# Nanobody contacts on a Fic protein

The target was the filamentation induced by cAMP protein Fic from Desulfitobacteriaceae, possibly a single domain of it: MSKIRSILDQQYPHFDHEKYPTVYEKAAMLWYFLTKNHCFVDGNKRVGFYAASILLKINGYSDNVDDDEAYAKAIQISCSQLTGKALDTYILELSHWLKERFPK

The starting binder was this nanobody: QVQLQESGGGLVQAGGSLRLSCAVSGSTVSDFFVDWYRQAPGKQRELVASLFTDGSTFYADSVKGRFTITRDNAKNTVYLQMNSLKPEDTAVYYCHAFTRASDDYSTLLYYWGQGTQVTVSS

Predicted complex (target, then binder):
């Protein structure tokens, strides 16, 4: 948890840790924002996922993720135009998706 | 009791069309993120299409341009229109939905339908 929090604070100094309390929610938020904000170059569609994956791994979580499945999820994020409560709900779902695939 | 009931599957020739329905009972369909998954024998279940609560959509690359997901709020139903069907589209198709619990916004509620078989012959 503390390693994830430190990284998020460096990248996003005003990140709302109260809104996303779990490590999986923070990783999902990182994945989403990197995908939306900086990863529109064709070769970089997976960069947000890899950043979230690294964040979880340095906090002691293992991965069991199929690369094609992660790519499909990254494309889903790219196609979304979510705001407000719908975005919050999607981030929570994405955190559950990560939790199922990154057990301790 | 929220329930999802798929219908509209069947046998169709390659190049043909089917429309799958996912009827929602016990709640309002527009409150849900709704997905279609499919699973062919011996393969993992894969995401095919999504309809988000804001009306935005996603399609897997394998079906993009051929499948269309829509919602009819009056009928409380989500549809998957499948055109230009190919033998590799043969699978059991599952409706999946999720939303936040009304009494605990930190909790998601998940629902699956029982599935409907789609068989595309060459």

The site was mostly helical. The nanobody's CDR2 loop met the target around Gln76, CDR1 reached Leu82 and Tyr90, and CDR3 lay along the stretch from Asp88 to His96. All structures and binding effects described here were computed, with none measured.

Each design was built from, and compared with, the best one so far, called the reference. Numbering runs sequentially along each chain rather than by an antibody scheme. Replaced residues always belong to the nanobody, and their contact partners to the target.

## The CDR2 aromatics and the Gln76 patch

Design 1 combined Phe58 to His, Ser106 to Asn and Thr107 to Ser. Phe58 had packed against Ile75 and Gln76, while the other two only grazed Leu92. The design scored far below the starting nanobody and yielded no reliable binding pose. A more polar ring may have suited Ile75 poorly, though no replacement was isolated.

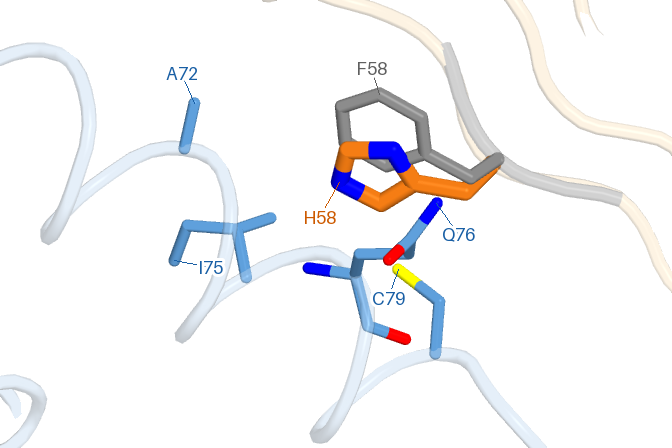
Phe58 to His, overlaid on the earlier pose near Ile75 and Gln76, with the old side chain gray, the new one orange and target residues blue. The close-ups each come from a single predicted structure, whose polar contacts are dashed; the description keeps to bonds found in a majority of the models.

Design 2 paired Phe52 to Ile with Leu108 to Glu. Phe52 had rested on Gln76, Ser80 and Leu82, and Leu108 on Leu92, Glu93 and His96. It underperformed in silico, and its placement was uncertain. Losing a flat ring or bringing a negative charge near Glu93 could each have contributed.

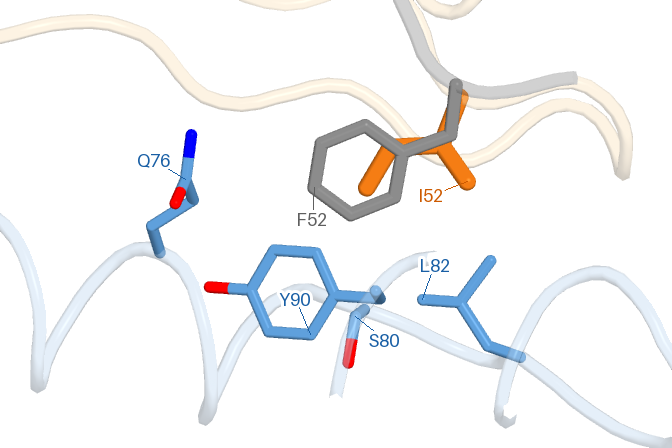
Phe52 to Ile, overlaid on the earlier pose beside Gln76, Ser80 and Leu82.

Design 3 changed only Phe52 to Arg, at that same patch. The calculation strongly disfavored it and gave no dependable pose. A flexible, charged side chain was probably a poor substitute for a rigid, nonpolar ring against Leu82.

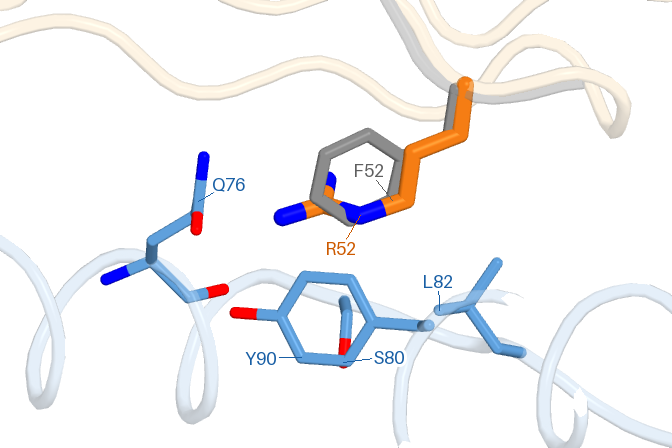
Phe52 to Arg, overlaid on the earlier pose beside Gln76, Ser80 and Leu82.

## CDR3 along the Thr89 helix

Design 4 replaced Arg100 with Leu. The arginine had packed on Asp88 and Thr89, hydrogen bonding to the latter and to the backbone of the former. The design scored level with the reference and was not kept. Leucine lay against Lys85, Asp88, Thr89 and Leu92, while the binder's Phe98 reached Tyr90 and its Tyr110 shifted from Glu93 toward His96. New packing may have offset the lost hydrogen bonds.

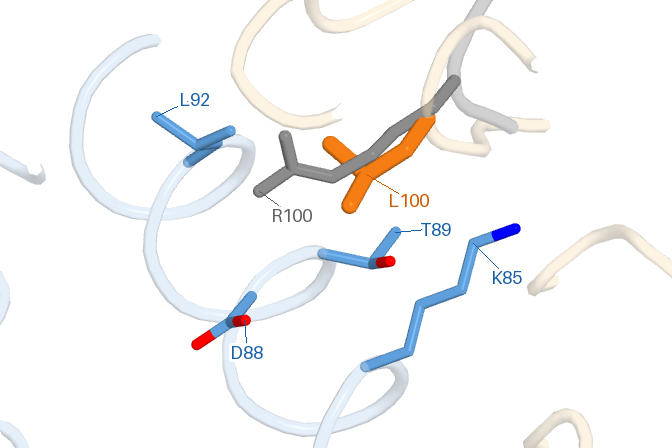
Arg100 to Leu among Lys85, Asp88, Thr89 and Leu92.

Design 5 introduced Phe98 to Tyr, Tyr105 to Gln and Ser106 to Arg. Phe98 had packed on Thr89 and Glu93; Tyr105 had brushed Lys85 and Leu92, and Ser106 only Leu92. It outperformed the starting nanobody in silico and became the reference. Tyr98 and Gln105 kept their predecessors' contacts, while Arg106 reached Pro21 and formed a salt bridge with Glu25. That added foothold may have helped, but the credit belonged to the three together.

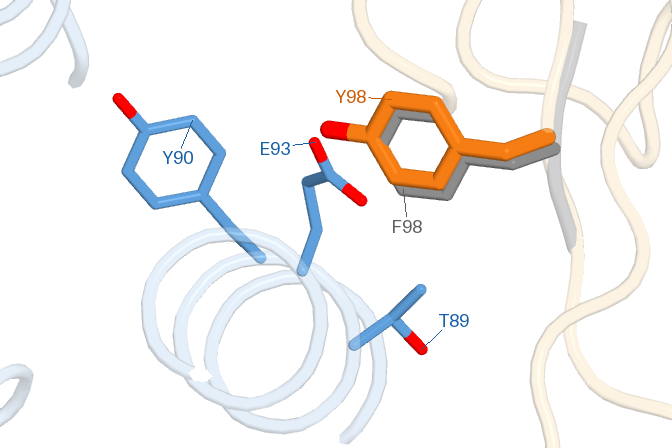
Phe98 to Tyr beside Thr89, Tyr90 and Glu93.

## The Leu82 patch and the CDR3 contacts

Design 6 made Phe33 to Leu, Arg106 to Gly and Leu108 to Thr. Phe33 had sat among Leu82, Ala86, Thr89 and Tyr90, Arg106 against Pro21 and Glu25, and Leu108 against Leu92, Glu93 and His96. It scored far below the reference, without a trustworthy pose. Shrinking three contacting side chains at once probably removed too much surface.

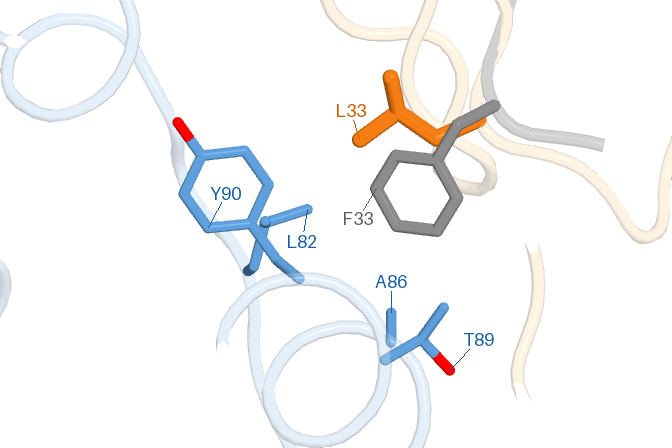
Phe33 to Leu among Leu82, Ala86, Thr89 and Tyr90.

Design 7 carried Phe52 to Tyr, Arg106 to Lys and Tyr110 to Asn. Besides the Phe52 patch and the Arg106 salt bridge, this involved Tyr110's hydrogen bonds to Glu93 and His96. The design underperformed badly in silico. Tyr52 hydrogen bonded to Gln76 and still met Leu82, but Lys106 only skimmed Leu92 and Asn110 held no stable contact. The pose shifted, separating the binder's Phe33 from Tyr90, so even chemically similar replacements came with a rearranged interface.

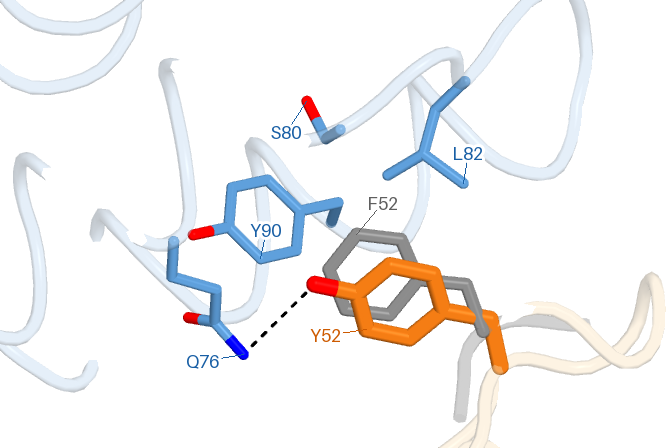
Phe52 to Tyr beside Gln76, Ser80 and Leu82.

Design 8 joined Arg100 to Thr with Tyr110 to Leu, replacing the hydrogen-bond partners of Asp88 and Thr89, and of Glu93 and His96. The calculation favored it, and both replacements were carried forward. Thr100 packed on and hydrogen bonded to Thr89, and Leu110 rested on the target's His96. The binder's own His96 now met Glu93, its Tyr98 reached Tyr90, and its Arg106 traded Pro21 for a hydrogen bond to the Lys19 backbone. The smaller pair may have let neighboring residues settle closer.

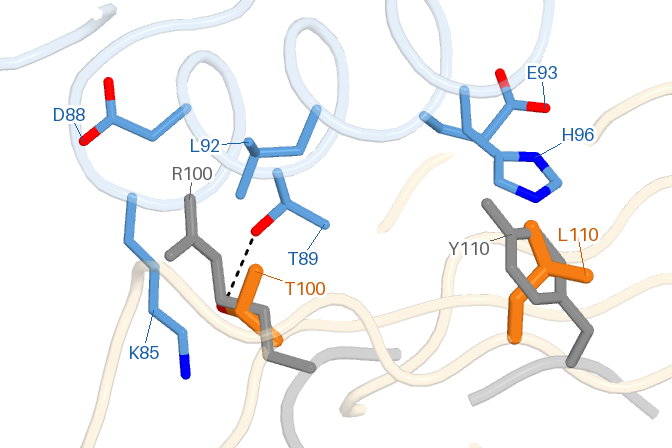
Arg100 to Thr and Tyr110 to Leu near Thr89, Glu93 and the target's His96.

## The rim and the polar contacts

Design 9 changed Ser56, a CDR2 residue with no lasting target contact, to Gly. It scored above the reference and took its place. Glycine made no stable contact either, and the binder's Thr100 lost its hydrogen bond to Thr89. The contacts did not explain the gain, although glycine can ease a tight backbone turn.

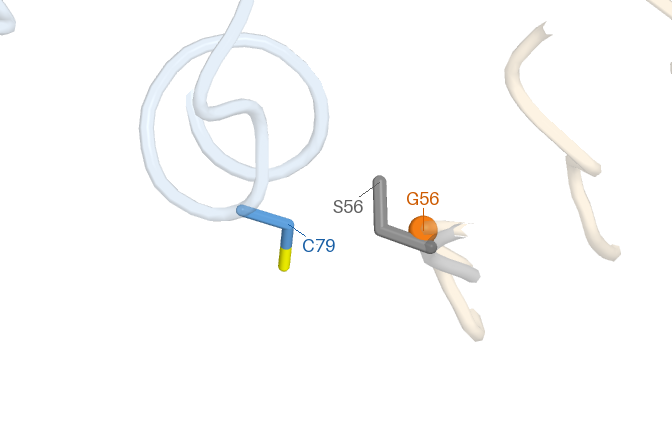
Ser56 to Gly, shown with Cys79.

Design 10 combined Asp35 to Ala with Gln105 to Asn. In the reference, Asp35 hydrogen bonded to Gln76 and Gln105 packed on Lys85. The pair was heavily disfavored by the calculation. Asn105 still touched Lys85, and the binder's Thr100 regained its hydrogen bond, but Ala35 lost hold of the target. The missing bond to Gln76 was the likelier cause.

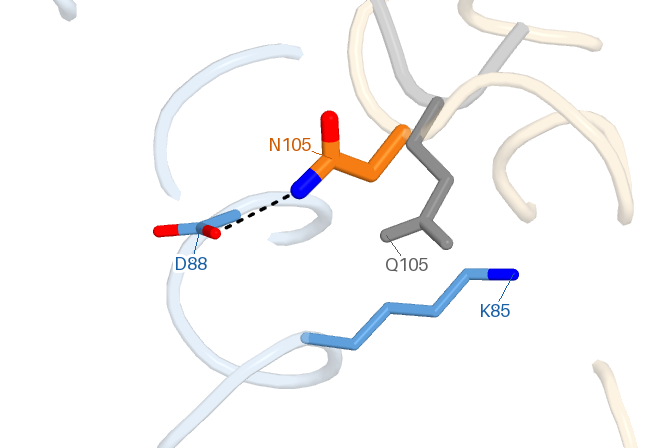
Gln105 to Asn near Lys85 and Asp88.

Design 11 replaced Arg106, the salt-bridge partner of Glu25, with Tyr. It scored about the same as the reference, which was retained. Tyrosine packed on Lys19 instead, and the binder's Gln105 left Lys85. The salt bridge thus appeared dispensable when another large side chain found a contact nearby.

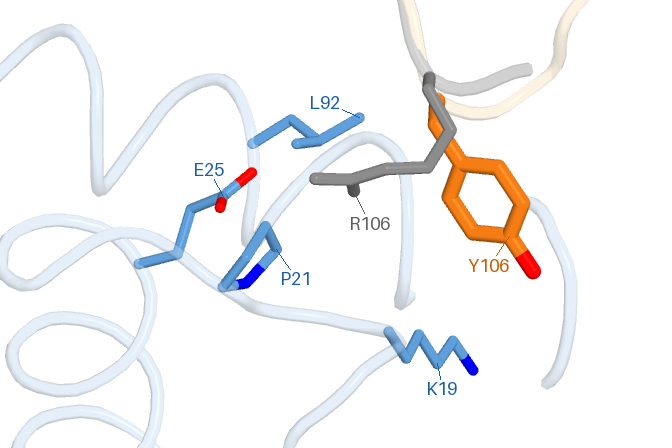
Arg106 to Tyr near Lys19, Pro21 and Glu25.

## Packing across the helical face

Design 12 paired Asp54 to Glu with Leu108 to Ala. Asp54 had only grazed Gln81 and Leu82, whereas Leu108 spanned Leu92, Glu93 and His96. It underperformed by a wide margin in silico. Glu54 remained peripheral, and Ala108 reached only Leu92. Despite small gains elsewhere, the binder's Phe52 left Leu82 and its Arg106 left Glu25. Shortening residue 108 plausibly loosened the fit.

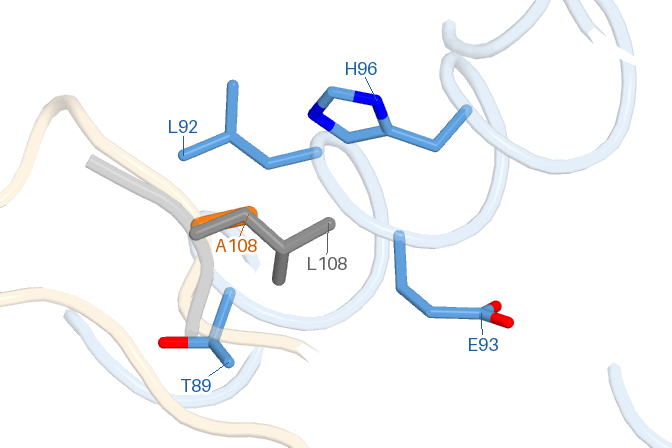
Leu108 to Ala beside Leu92, Glu93 and the target's His96.

Design 13 made Asp35 to Ser, Tyr98 to Ile and Leu108 to Val. These had supplied, respectively, a bond to Gln76, packing on Thr89, Tyr90 and Glu93, and the contact spanning Leu92 to His96. The design scored far below the reference and could not be placed with confidence. All three replacements were smaller and may have fallen short of their partners.

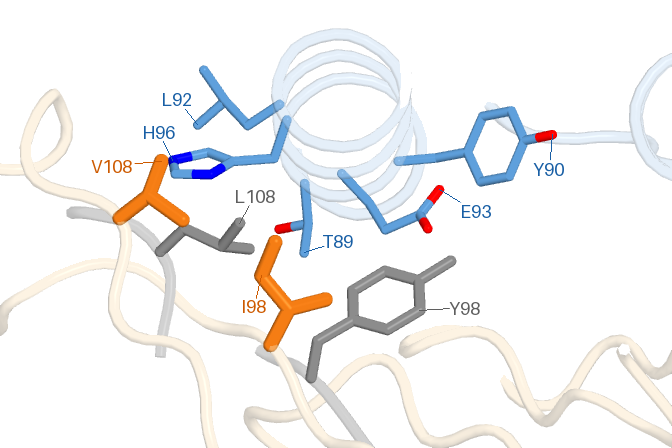
Leu108 to Val and Tyr98 to Ile near Thr89, Tyr90, Leu92 and Glu93.

Design 14 combined Phe33 to Ile with Ser50 to Tyr. Phe33 had packed between Leu82 and Tyr90, and Ser50 had hydrogen bonded to Gln76. The calculation disfavored it sharply, and no reliable pose emerged. Isoleucine may have underfilled one space, or tyrosine crowded the other.

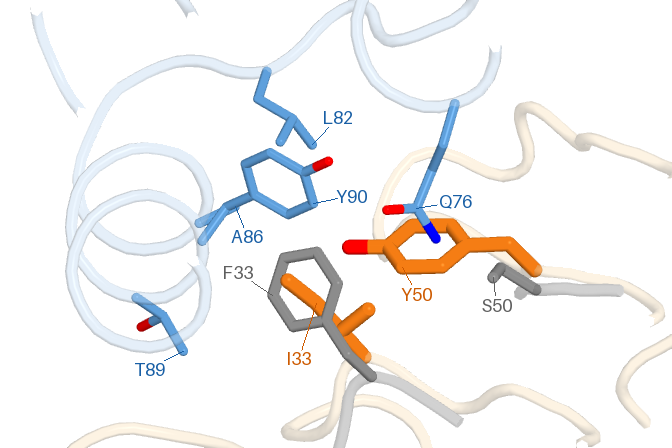
Phe33 to Ile and Ser50 to Tyr near Gln76, Leu82 and Tyr90.

Design 15 changed only Tyr98, which lay on Thr89, Tyr90 and Glu93, to His. It scored below the reference. Histidine kept just the Glu93 contact, suggesting that its smaller, more polar ring covered this surface less well.

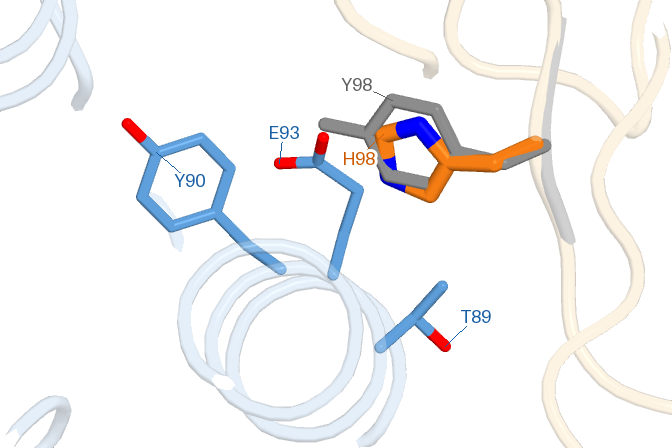
Tyr98 to His beside Thr89, Tyr90 and Glu93.

## CDR2 and the outer reach of CDR3

Design 16 carried Asp54 to Arg, Phe58 to Leu and Arg106 to Lys. Asp54 had skimmed Gln81 and Leu82, Phe58 had packed on Ile75, Gln76 and Cys79, and Arg106 had paired with Glu25. It greatly underperformed in silico, leaving the pose unresolved. As in design 1, the loss of phenylalanine at 58 was a plausible but unisolated cause.

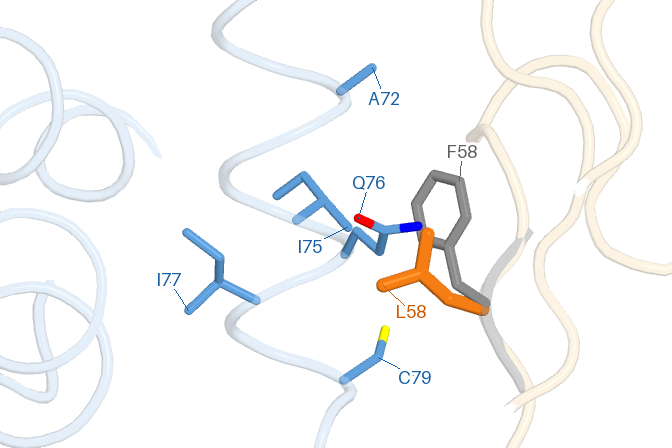
Phe58 to Leu, overlaid on the earlier pose near Ile75, Gln76 and Cys79.

Design 17 made Tyr98 to Phe, Gln105 to Ser and Arg106 to Gly. Tyr98 had covered Thr89, Tyr90 and Glu93, Gln105 had touched Lys85, and Arg106 had reached Glu25. The design was strongly disfavored by the calculation. Phe98 kept all three partners, but Ser105 made no lasting contact and Gly106 scarcely met Leu92. This pointed toward the two shortened side chains, without excluding a role for the tyrosine hydroxyl.

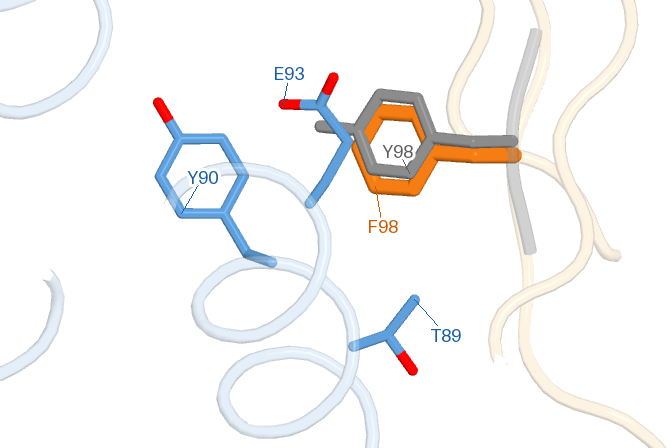
Tyr98 to Phe beside Thr89, Tyr90 and Glu93.

## What the target asked of a binder

Design 9 was the best overall, scoring far above the starting nanobody with a confidently predicted interface. It carried Ser56 to Gly, Phe98 to Tyr, Arg100 to Thr, Tyr105 to Gln, Ser106 to Arg and Tyr110 to Leu.

Its sequence was: QVQLQESGGGLVQAGGSLRLSCAVSGSTVSDFFVDWYRQAPGKQRELVASLFTDGGTFYADSVKGRFTITRDNAKNTVYLQMNSLKPEDTAVYYCHAYTTASDDQRTLLLYWGQGTQVTVSS

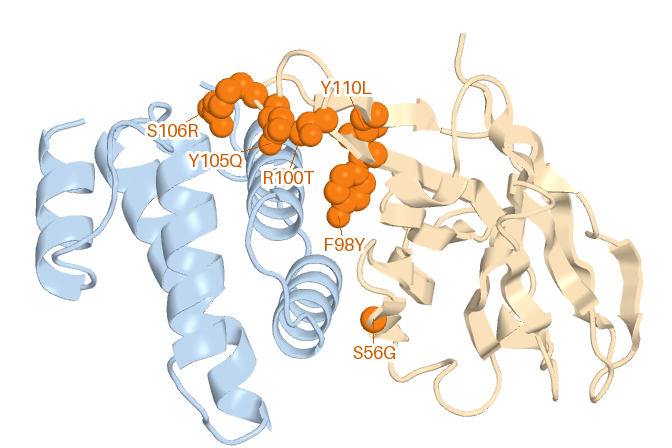
The final complex, with the target pale blue, the binder pale orange and the side chains that differ from the start as orange spheres.

The predictions favored an aromatic core on the binder: Phe33 between the target's Leu82 and Tyr90, Phe52 on Gln76, Ser80 and Leu82, Phe58 on Ile75 and Cys79, and Tyr98 across Thr89, Tyr90 and Glu93. They also favored keeping the binder's Asp35 and Ser50 as short hydrogen-bond partners for Gln76, and its Leu108 against Leu92, Glu93 and His96. Only positions 52 and 98 among these were tested singly, so the rest remained inferences from combined replacements.

Around that core, the calculation preferred glycine at binder position 56 and the compact pairing of Thr100 and Leu110, while a large side chain at 106, arginine or tyrosine, could reach the target near Lys19 and Glu25. The changes to avoid, by these predictions, were putting a charge at 52, shrinking the aromatic rings or Leu108, disturbing the polar partners of Gln76, and shortening 105 and 106 together.